# A nanobody on a DUF1858 domain: reading an interface swap by swap

The surface that this binder covers is a mostly greasy patch with charged residues around its rim. It belongs to a DUF1858 domain-containing protein from Atopobiaceae, and the sequence below may be one domain of a longer chain. The binder is a nanobody, a single antibody domain that reaches its target through three loops (CDR1, CDR2 and CDR3) and, here, part of its framework. Every structure and every outcome described is computed from models of the interface; none has been measured at the bench.

Target sequence: MGVSVDSKIKALAKNEAAADIICKYSPGFKTDPQMKMVYGLTLRKLASFPQAKELADHLDEIDAELKALGD

Starting nanobody: QVQLQESGGGLVQPGGSLRLSCAASGRIFSSRLHSWFRQAPGKEREFVAVADFGYGKKFYADSVQGRFTVSRDDAKNTVYLQMNSLKPEDTAVYYCAILEFYGQLPRVLYWGQGTQVTVSA

Computed backbone of the complex, before any changes:
Amino acid sequence: MGVSVDSKIKALAKNEAAADIICKYSPGFKTDPQMKMVYGLTLRKLASFPQAKELADHLDEIDAELKALGD
Amino acid sequence: QVQLQESGGGLVQPGGSLRLSCAASGRIFSSRLHSWFRQAPGKEREFVAVADFGYGKKFYADSVQGRFTVSRDDAKNTVYLQMNSLKPEDTAVYYCAILEFYGQLPRVLYWGQGTQVTVSA
């Protein structure tokens, strides 16, 4: 079972390899205790906020890296 | 000083509807990201909905998508959560909250006091 940018943030945060990928573009993803507040969103939804431009700008690259983990 | 105050909770039967209100001070109401969270007994507080009224984007937890709607009334400095087709699993204390991004991660800046919603036959 793979992960992608359409996975819930909860699943991504609990997958160490996935979280490491996301941290490259969003420092604090693994360590901010308030991440639990958005566990019910997908990463794609979080990236749609204008403040999350770095995630949005690299979303396809992140998606490819995440999907590669399931291979 | 109460910055956010929820109201409108109560007891409702499954399939019923409630509308929660979140009254905010003028300065707090001007915040961009208005959100709702809930906490069921014995569980951690969880995300329900967020609205970016500046861009007109709204996001909902999957468990409430299609049943809950966030709206606002600028004249009353009030944000609403319309809850339709309520289920027993929606039973929780509901909190309104103001989100702010710190870098690219959202954080809760202000919490409301909470209002109880109970869905039971």
């Amino acid at each position: 079972m793979g992960v992608s940018v359409d996975s819930k943030i909860k699943a991504l945060a609990k997958n160490e390899a996935a979280a490491d990928i996301i941290c490259k573009y969003s420092p604090g993803f693994k360590t901010d205790p308030q991440m639990k507040m958005v566990y019910g969103l997908t990463l794609r939804k979080l990236a749609s906020f204008p403040q999350a431009k770095e995630l949005a700008d690299h979303l396809d690259e992140i998606d490819a890296e995440l999907k590669a983990l399931g291979d | 000083q109460v910055q956010l105050q929820e109201s409108g909770g109560g007891l409702v039967q499954p399939g019923g509807s409630l509308r929660l209100s979140c009254a905010a001070s003028g300065r707090i109401f001007s915040s961009r990201l208005h959100s709702w969270f809930r906490q069921a007994p014995g569980k951690e507080r969880e995300f329900v909905a967020v609205a970016d009224f500046g861009y007109g984007k709204k996001f909902y937890a999957d468990s409430v998508q299609g049943r809950f709607t966030v709206s606002r009334d600028d004249a009353k400095n009030t944000v609403y959560l319309q809850m339709n087709s309520l289920k027993p699993e929606d039973t929780a204390v509901y909190y309104c909250a103001i989100l702010e991004f710190y870098g690219q991660l959202p954080r809760v800046l202000y919490w409301g006091q909470g209002t109880q919603v109970t869905v039971s036959a």

Numbering runs sequentially along each chain, so it does not follow antibody numbering schemes.

On the target, M35, M37 and V38 lie on one helix, L46 lies on another, and L41, F49 and P50 sit in loops. Together they make the greasy patch. K8, D32 and E54 supply charge around it. In the starting model, the binder's L33 (CDR1) and V50 and F59 (CDR2) gather on the target's F49, while the framework residues F37 and W111 cover M37. CDR3 runs from F101 to V108 and lies across L46, M35, V38 and Q34. This starting design is the first baseline, and each variant below is compared with the best design so far.

## R107→F in CDR3

After R107→F, the binder is predicted to hold on to the target about as tightly as the baseline does. R107 sits late in CDR3, where it forms a salt bridge with the target's D32 and packs against Q34. Phenylalanine carries no charge, so the salt bridge goes, and only the packing on Q34 remains. The charge pair may therefore contribute little overall, or the aromatic ring may make up for its loss. The baseline keeps R107.

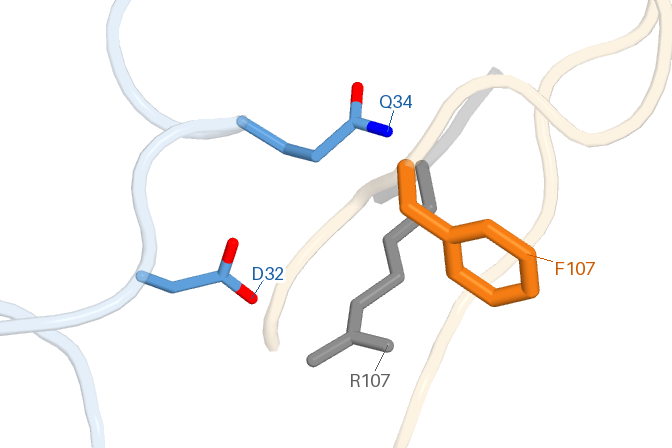
The R107→F swap beside the target's D32 and Q34, with the old side chain in gray, the new one in orange and the target's residues in blue. Only one of the repeated predictions is pictured each time, with dashes for its possible hydrogen bonds; the description keeps to bonds found in a majority of the models.

## S31→T in CDR1

The S31→T variant, modelled in complex with the target, is seemingly a stronger binder. Residue 31 has no steady contact with the target as either serine or threonine, which differ by a single methyl group. The new contacts appear elsewhere: the binder's F47 reaches G40, K57 packs on S48 and F59 packs on L41. How a swap at residue 31 would bring these about is not clear from the contacts. T31 joins the baseline.

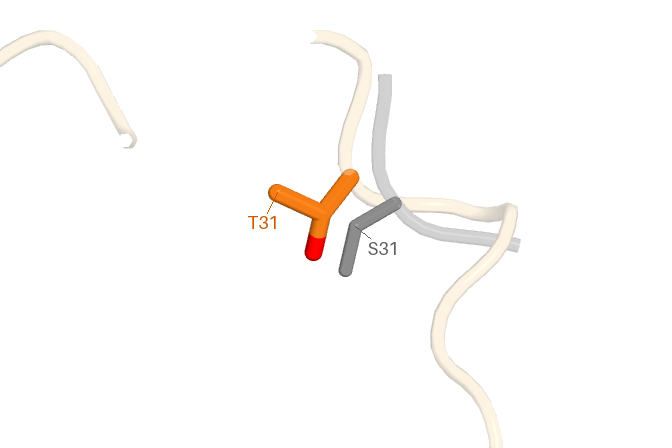
The S31→T swap in CDR1, with no target residue close enough to be drawn.

## F101→Q in CDR3

Judged against the baseline, the F101→Q variant's predicted hold on the target is looser. F101 opens the contacting stretch of CDR3 and packs on the target's L46, F49 and Q51. Glutamine keeps only a faint touch on Q51. L33 also loses F49, although V50 gains it. A polar side chain is probably a poor replacement for an aromatic ring against L46 and F49. F101 stays.

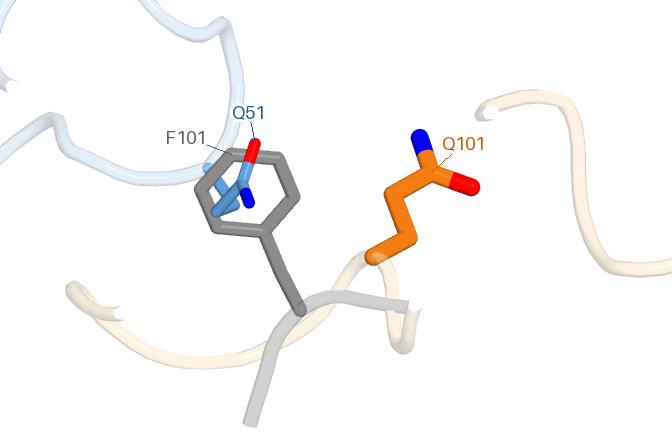
The F101→Q swap near the target's Q51, with the old binder laid onto the new pose.

## L33→R in CDR1

With L33→R in place, the binder appears to underperform the baseline in the predictions. L33 packs on the target's F49, and arginine still does. Around it, though, F47 loses G40, D52 loses F49, and K57 exchanges its packing on S48 for a hydrogen bond to that residue's backbone. Arginine is both longer than leucine and charged, and either property could be what fits badly here. L33 stays.

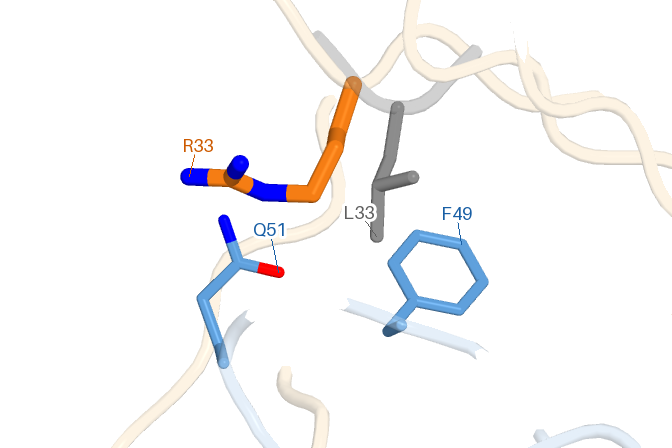
The L33→R swap beside the target's F49 and Q51.

## L33→F in CDR1

After L33→F, the binder is predicted to hold on to the target more loosely than the baseline does. This swap removes the question of charge, since phenylalanine is as greasy as leucine but bulkier. It keeps F49 and adds Q51, yet F47 again loses G40, D52 loses F49 and K57 loses S48. Size is the likelier common thread: both larger side chains touch F49, and both come with losses among their neighbors. L33 stays.

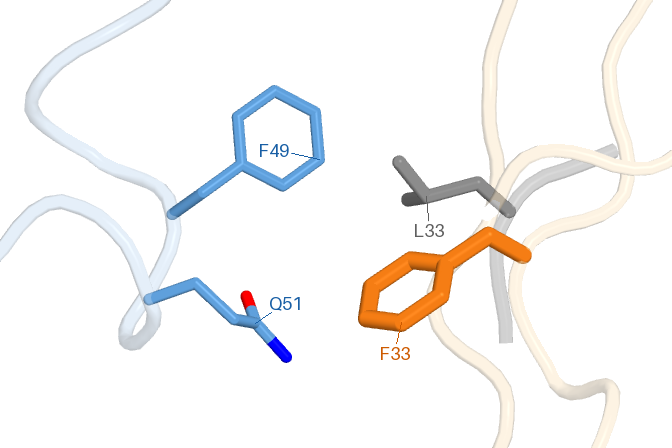
The L33→F swap beside the target's F49 and Q51.

## Q104→V in CDR3

The Q104→V variant, modelled in complex with the target, is seemingly a far stronger binder. Q104 sits near the middle of CDR3, where its side chain hydrogen-bonds to the backbone of the target's Y25, E54 and L55 and also packs on A52, E54 and L55. Valine gives up all of those hydrogen bonds and packs on Y25, E54 and L55 instead. The likely reason is polarity: a compact, greasy side chain seems to suit this spot better than a polar one, even one with its hydrogen bonds satisfied. V104 joins T31 in the baseline.

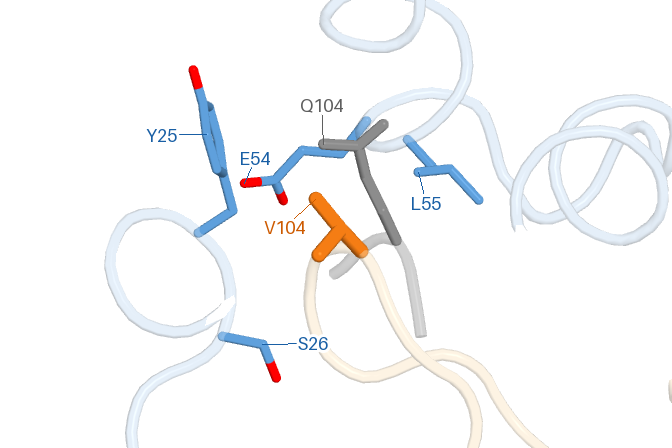
The Q104→V swap among the target's Y25, S26, E54 and L55, with the old binder laid onto the new pose.

## G103→D in CDR3

Judged against the baseline, the G103→D variant's predicted hold on the target is firmer. G103, next to V104, has no side chain and only grazes the target's E54. Aspartate packs on S26 and forms a hydrogen bond with it. That new polar contact plausibly accounts for the gain. The baseline now carries T31, V104 and D103.

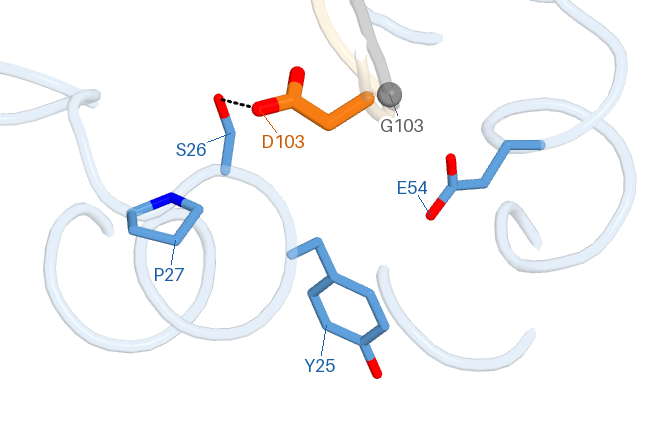
The G103→D swap near the target's Y25, S26, P27 and E54.

## F101→H in CDR3

With F101→H in place, the binder appears to underperform the baseline by a wide margin in the predictions. In the current baseline, F101 packs on the target's L46, Q51 and A52. The histidine variant does not settle into a pose that can be trusted, so its contacts cannot be read. Histidine is aromatic but smaller and more polar than phenylalanine, which may be what counts against it. F101 stays.

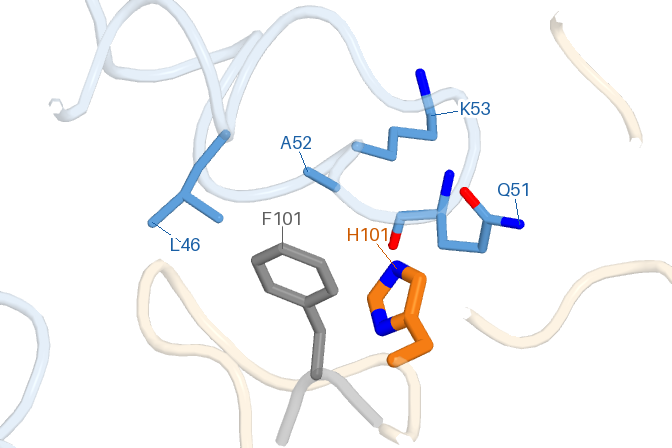
The F101→H swap near the target's L46, Q51, A52 and K53, with the variant laid onto the baseline's pose.

## F101→Y in CDR3

After F101→Y, the binder is predicted to hold on to the target about as tightly as the baseline does. Tyrosine is phenylalanine with a hydroxyl group added. It still packs on Q51 and A52, and its side chain replaces the packing on L46 with a hydrogen bond to that residue's backbone. The large ring is kept and the added polar group has a partner, which probably explains the even result. F101 stays in the baseline.

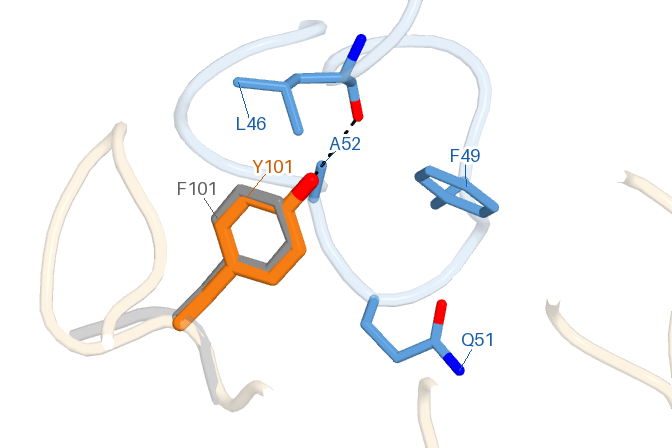
The F101→Y swap beside the target's L46, F49, Q51 and A52.

## V104→N in CDR3

The V104→N variant, modelled in complex with the target, is seemingly a far weaker binder. V104 packs on the target's Y25, E54 and L55. Asparagine's side chain hydrogen-bonds to the backbone of Y25 and packs on A52 and E54, but it loses L55. Next door, D103 loses its contacts with S26. As with the earlier glutamine, a hydrogen bond does not seem to repay the cost of a polar side chain here. V104 stays.

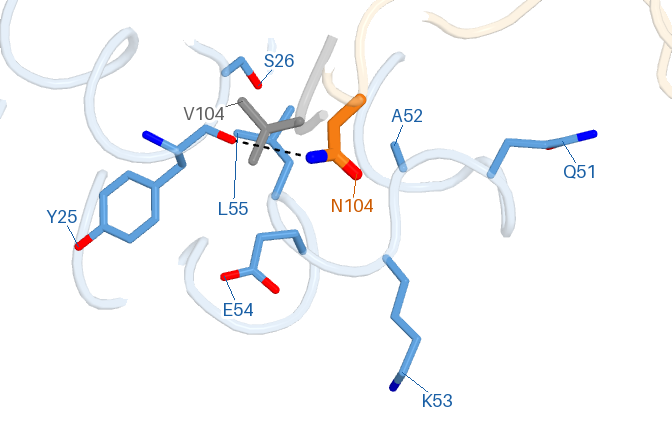
The V104→N swap among the target's Y25, S26, Q51, A52, K53, E54 and L55.

## P106→I in CDR3

Judged against the baseline, the P106→I variant's predicted hold on the target is far looser. P106 packs on the target's V38 and L46, and isoleucine packs on the same two residues. Elsewhere, F47 loses G40 and V50 loses L41, while F101 gains F49 and K57 gains S48. These mixed changes do not explain so large a drop. Proline does restrict the backbone in a way isoleucine cannot, but whether that matters here is open. P106 stays.

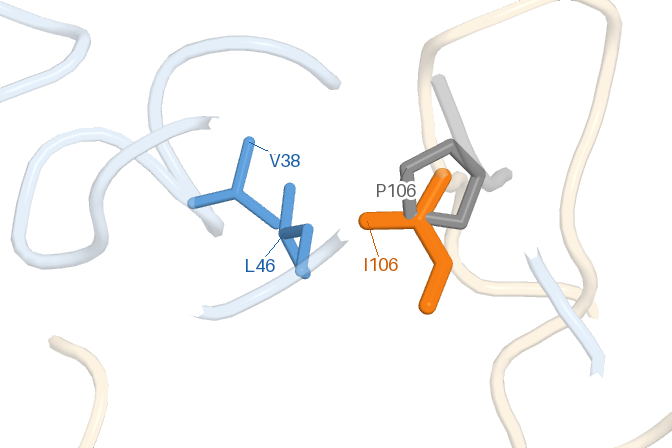
The P106→I swap against the target's V38 and L46.

## D52→Y in CDR2

With D52→Y in place, the binder appears to match the baseline in the predictions. D52 packs on the target's F49 and P50. Tyrosine does the same and extends to Q51. The extra reach brings no visible benefit, so this position seems tolerant of quite different side chains. D52 stays in the baseline.

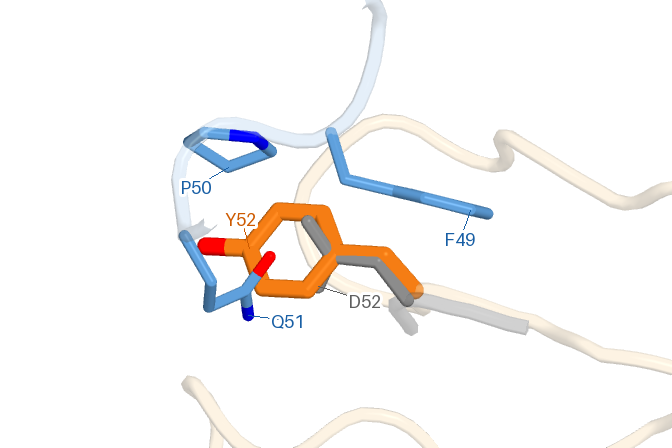
The D52→Y swap beside the target's F49, P50 and Q51.

## L105→G in CDR3

After L105→G, the binder is predicted to hold on to the target far more loosely than the baseline does. L105 packs on the target's S26, F29 and M35. Glycine has no side chain to offer and makes no steady contact. In the framework, R45 loses M37 and F47 loses G40. The simplest reading is that a greasy contact has been removed and nothing fills its place. L105 stays.

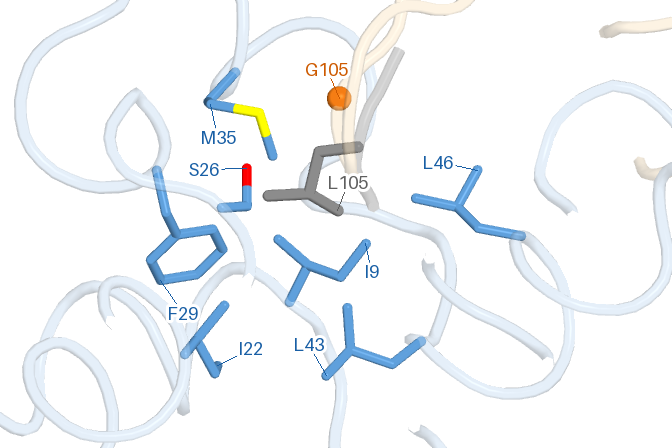
The L105→G swap near the target's I9, I22, S26, F29, M35, L43 and L46.

## Y102→W in CDR3

The Y102→W variant, modelled in complex with the target, is seemingly no different as a binder. Y102 only grazes the target's E54, and tryptophan makes no steady contact at all. In CDR1, a backbone hydrogen bond to Q51 passes from T31 to its neighbor S30. With so little touching the target at residue 102, an even result is unsurprising. Y102 stays in the baseline.

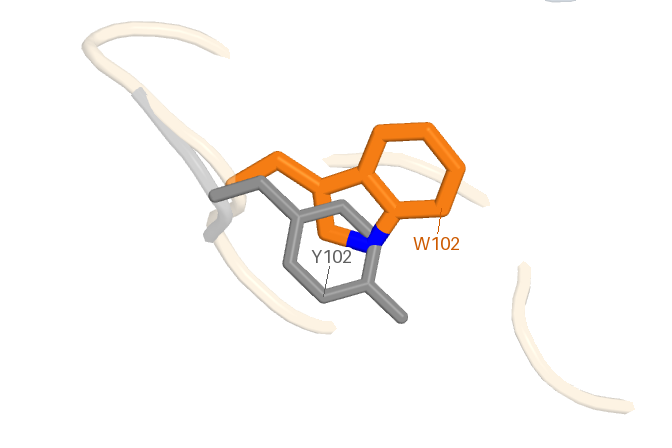
The Y102→W swap in CDR3, with no target residue close enough to be drawn.

## V104→A in CDR3

Judged against the baseline, the V104→A variant's predicted hold on the target is far looser. Alanine is greasy like valine but smaller. It leaves Y25 and E54 and only brushes S26 and L55, while D103 loses its hydrogen bond to S26. Low polarity is apparently not enough at this position; the side chain must also have some bulk. V104 stays.

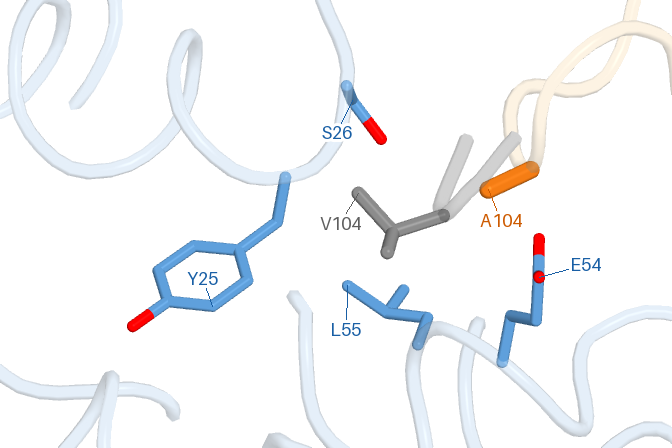
The V104→A swap near the target's Y25, S26, E54 and L55.

## L105→S in CDR3

With L105→S in place, the binder appears to underperform the baseline by a wide margin in the predictions. Serine abandons S26, F29 and M35 and turns to D32, where it packs and forms a hydrogen bond. P106 picks up Q34 and M35, but R45, F47 and V50 each lose a contact, just as they do with glycine. A small polar group is probably no substitute for leucine's greasy bulk. L105 stays.

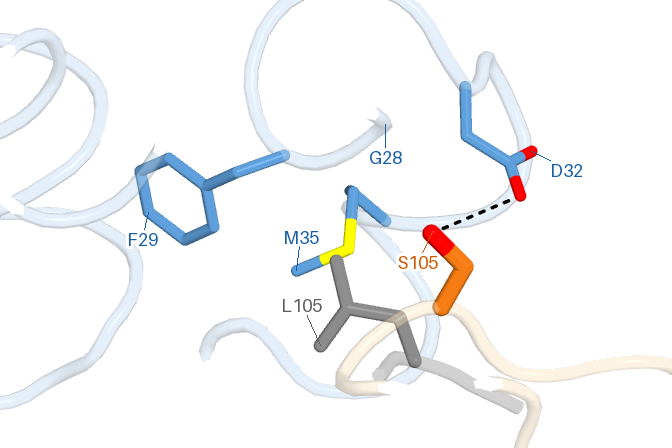
The L105→S swap near the target's G28, F29, D32 and M35, with the old binder laid onto the new pose.

## F101→M in CDR3

After F101→M, the binder is predicted to hold on to the target far more loosely than the baseline does. Methionine is greasy and fairly large, and it packs on Q51, A52 and L55, but it loses L46. D103 also loses its hydrogen bond to S26. Greasiness alone evidently does not satisfy this position, and the missing aromatic ring is the likeliest reason. F101 stays.

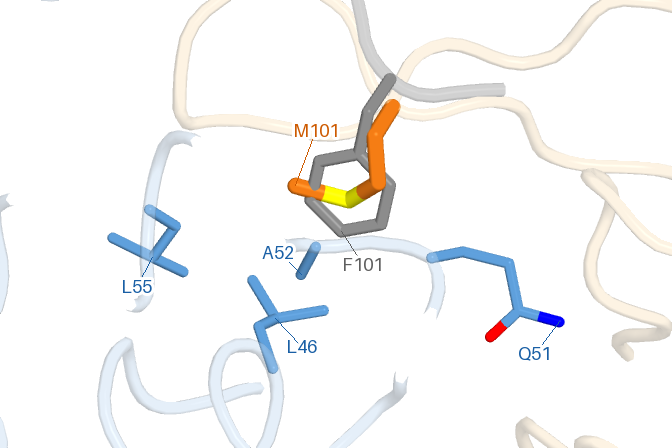
The F101→M swap beside the target's L46, Q51, A52 and L55.

## The final design

The best design overall carries S31→T, Q104→V and G103→D, and is predicted to bind far better than the starting nanobody.

Final nanobody: QVQLQESGGGLVQPGGSLRLSCAASGRIFSTRLHSWFRQAPGKEREFVAVADFGYGKKFYADSVQGRFTVSRDDAKNTVYLQMNSLKPEDTAVYYCAILEFYDVLPRVLYWGQGTQVTVSA

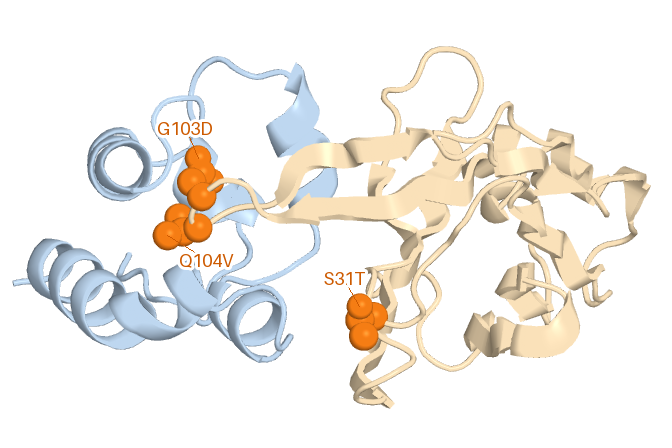
The whole final complex, with the target in pale blue, the binder in pale orange and the side chains that differ from the start shown as orange spheres.

## What this target wants from a binder

The predictions favor a CDR3 that presents greasy side chains of particular shapes. Residue 104, facing Y25, E54 and L55, does best as valine: glutamine and asparagine are more polar, alanine is smaller, and all three fare worse. Residue 105 needs leucine's bulk against F29 and M35, since neither glycine nor serine replaces it. Residue 101, by L46 and Q51, favors a phenylalanine or tyrosine ring; glutamine, histidine and methionine all lose ground. Proline is preferred over isoleucine at 106, for reasons the contacts leave unclear.

Around this core, the needs are looser. Aspartate at 103 helps, apparently through S26. At 33, facing F49, leucine is favored over the larger arginine and phenylalanine. Threonine at 31 helps without an evident cause. Residues 52 and 102 tolerate the swaps tried, and the salt bridge from R107 to D32 looks dispensable, though that was tested only in the starting design. The framework contacts with M37, and the salt bridges from E44 to K36 and D62 to K8, were never tested by a swap, so their worth is unknown.

What to avoid, on these predictions, is trading greasy contact for hydrogen bonds at 104 or 105, shrinking either side chain, or giving up the large aromatic ring at 101.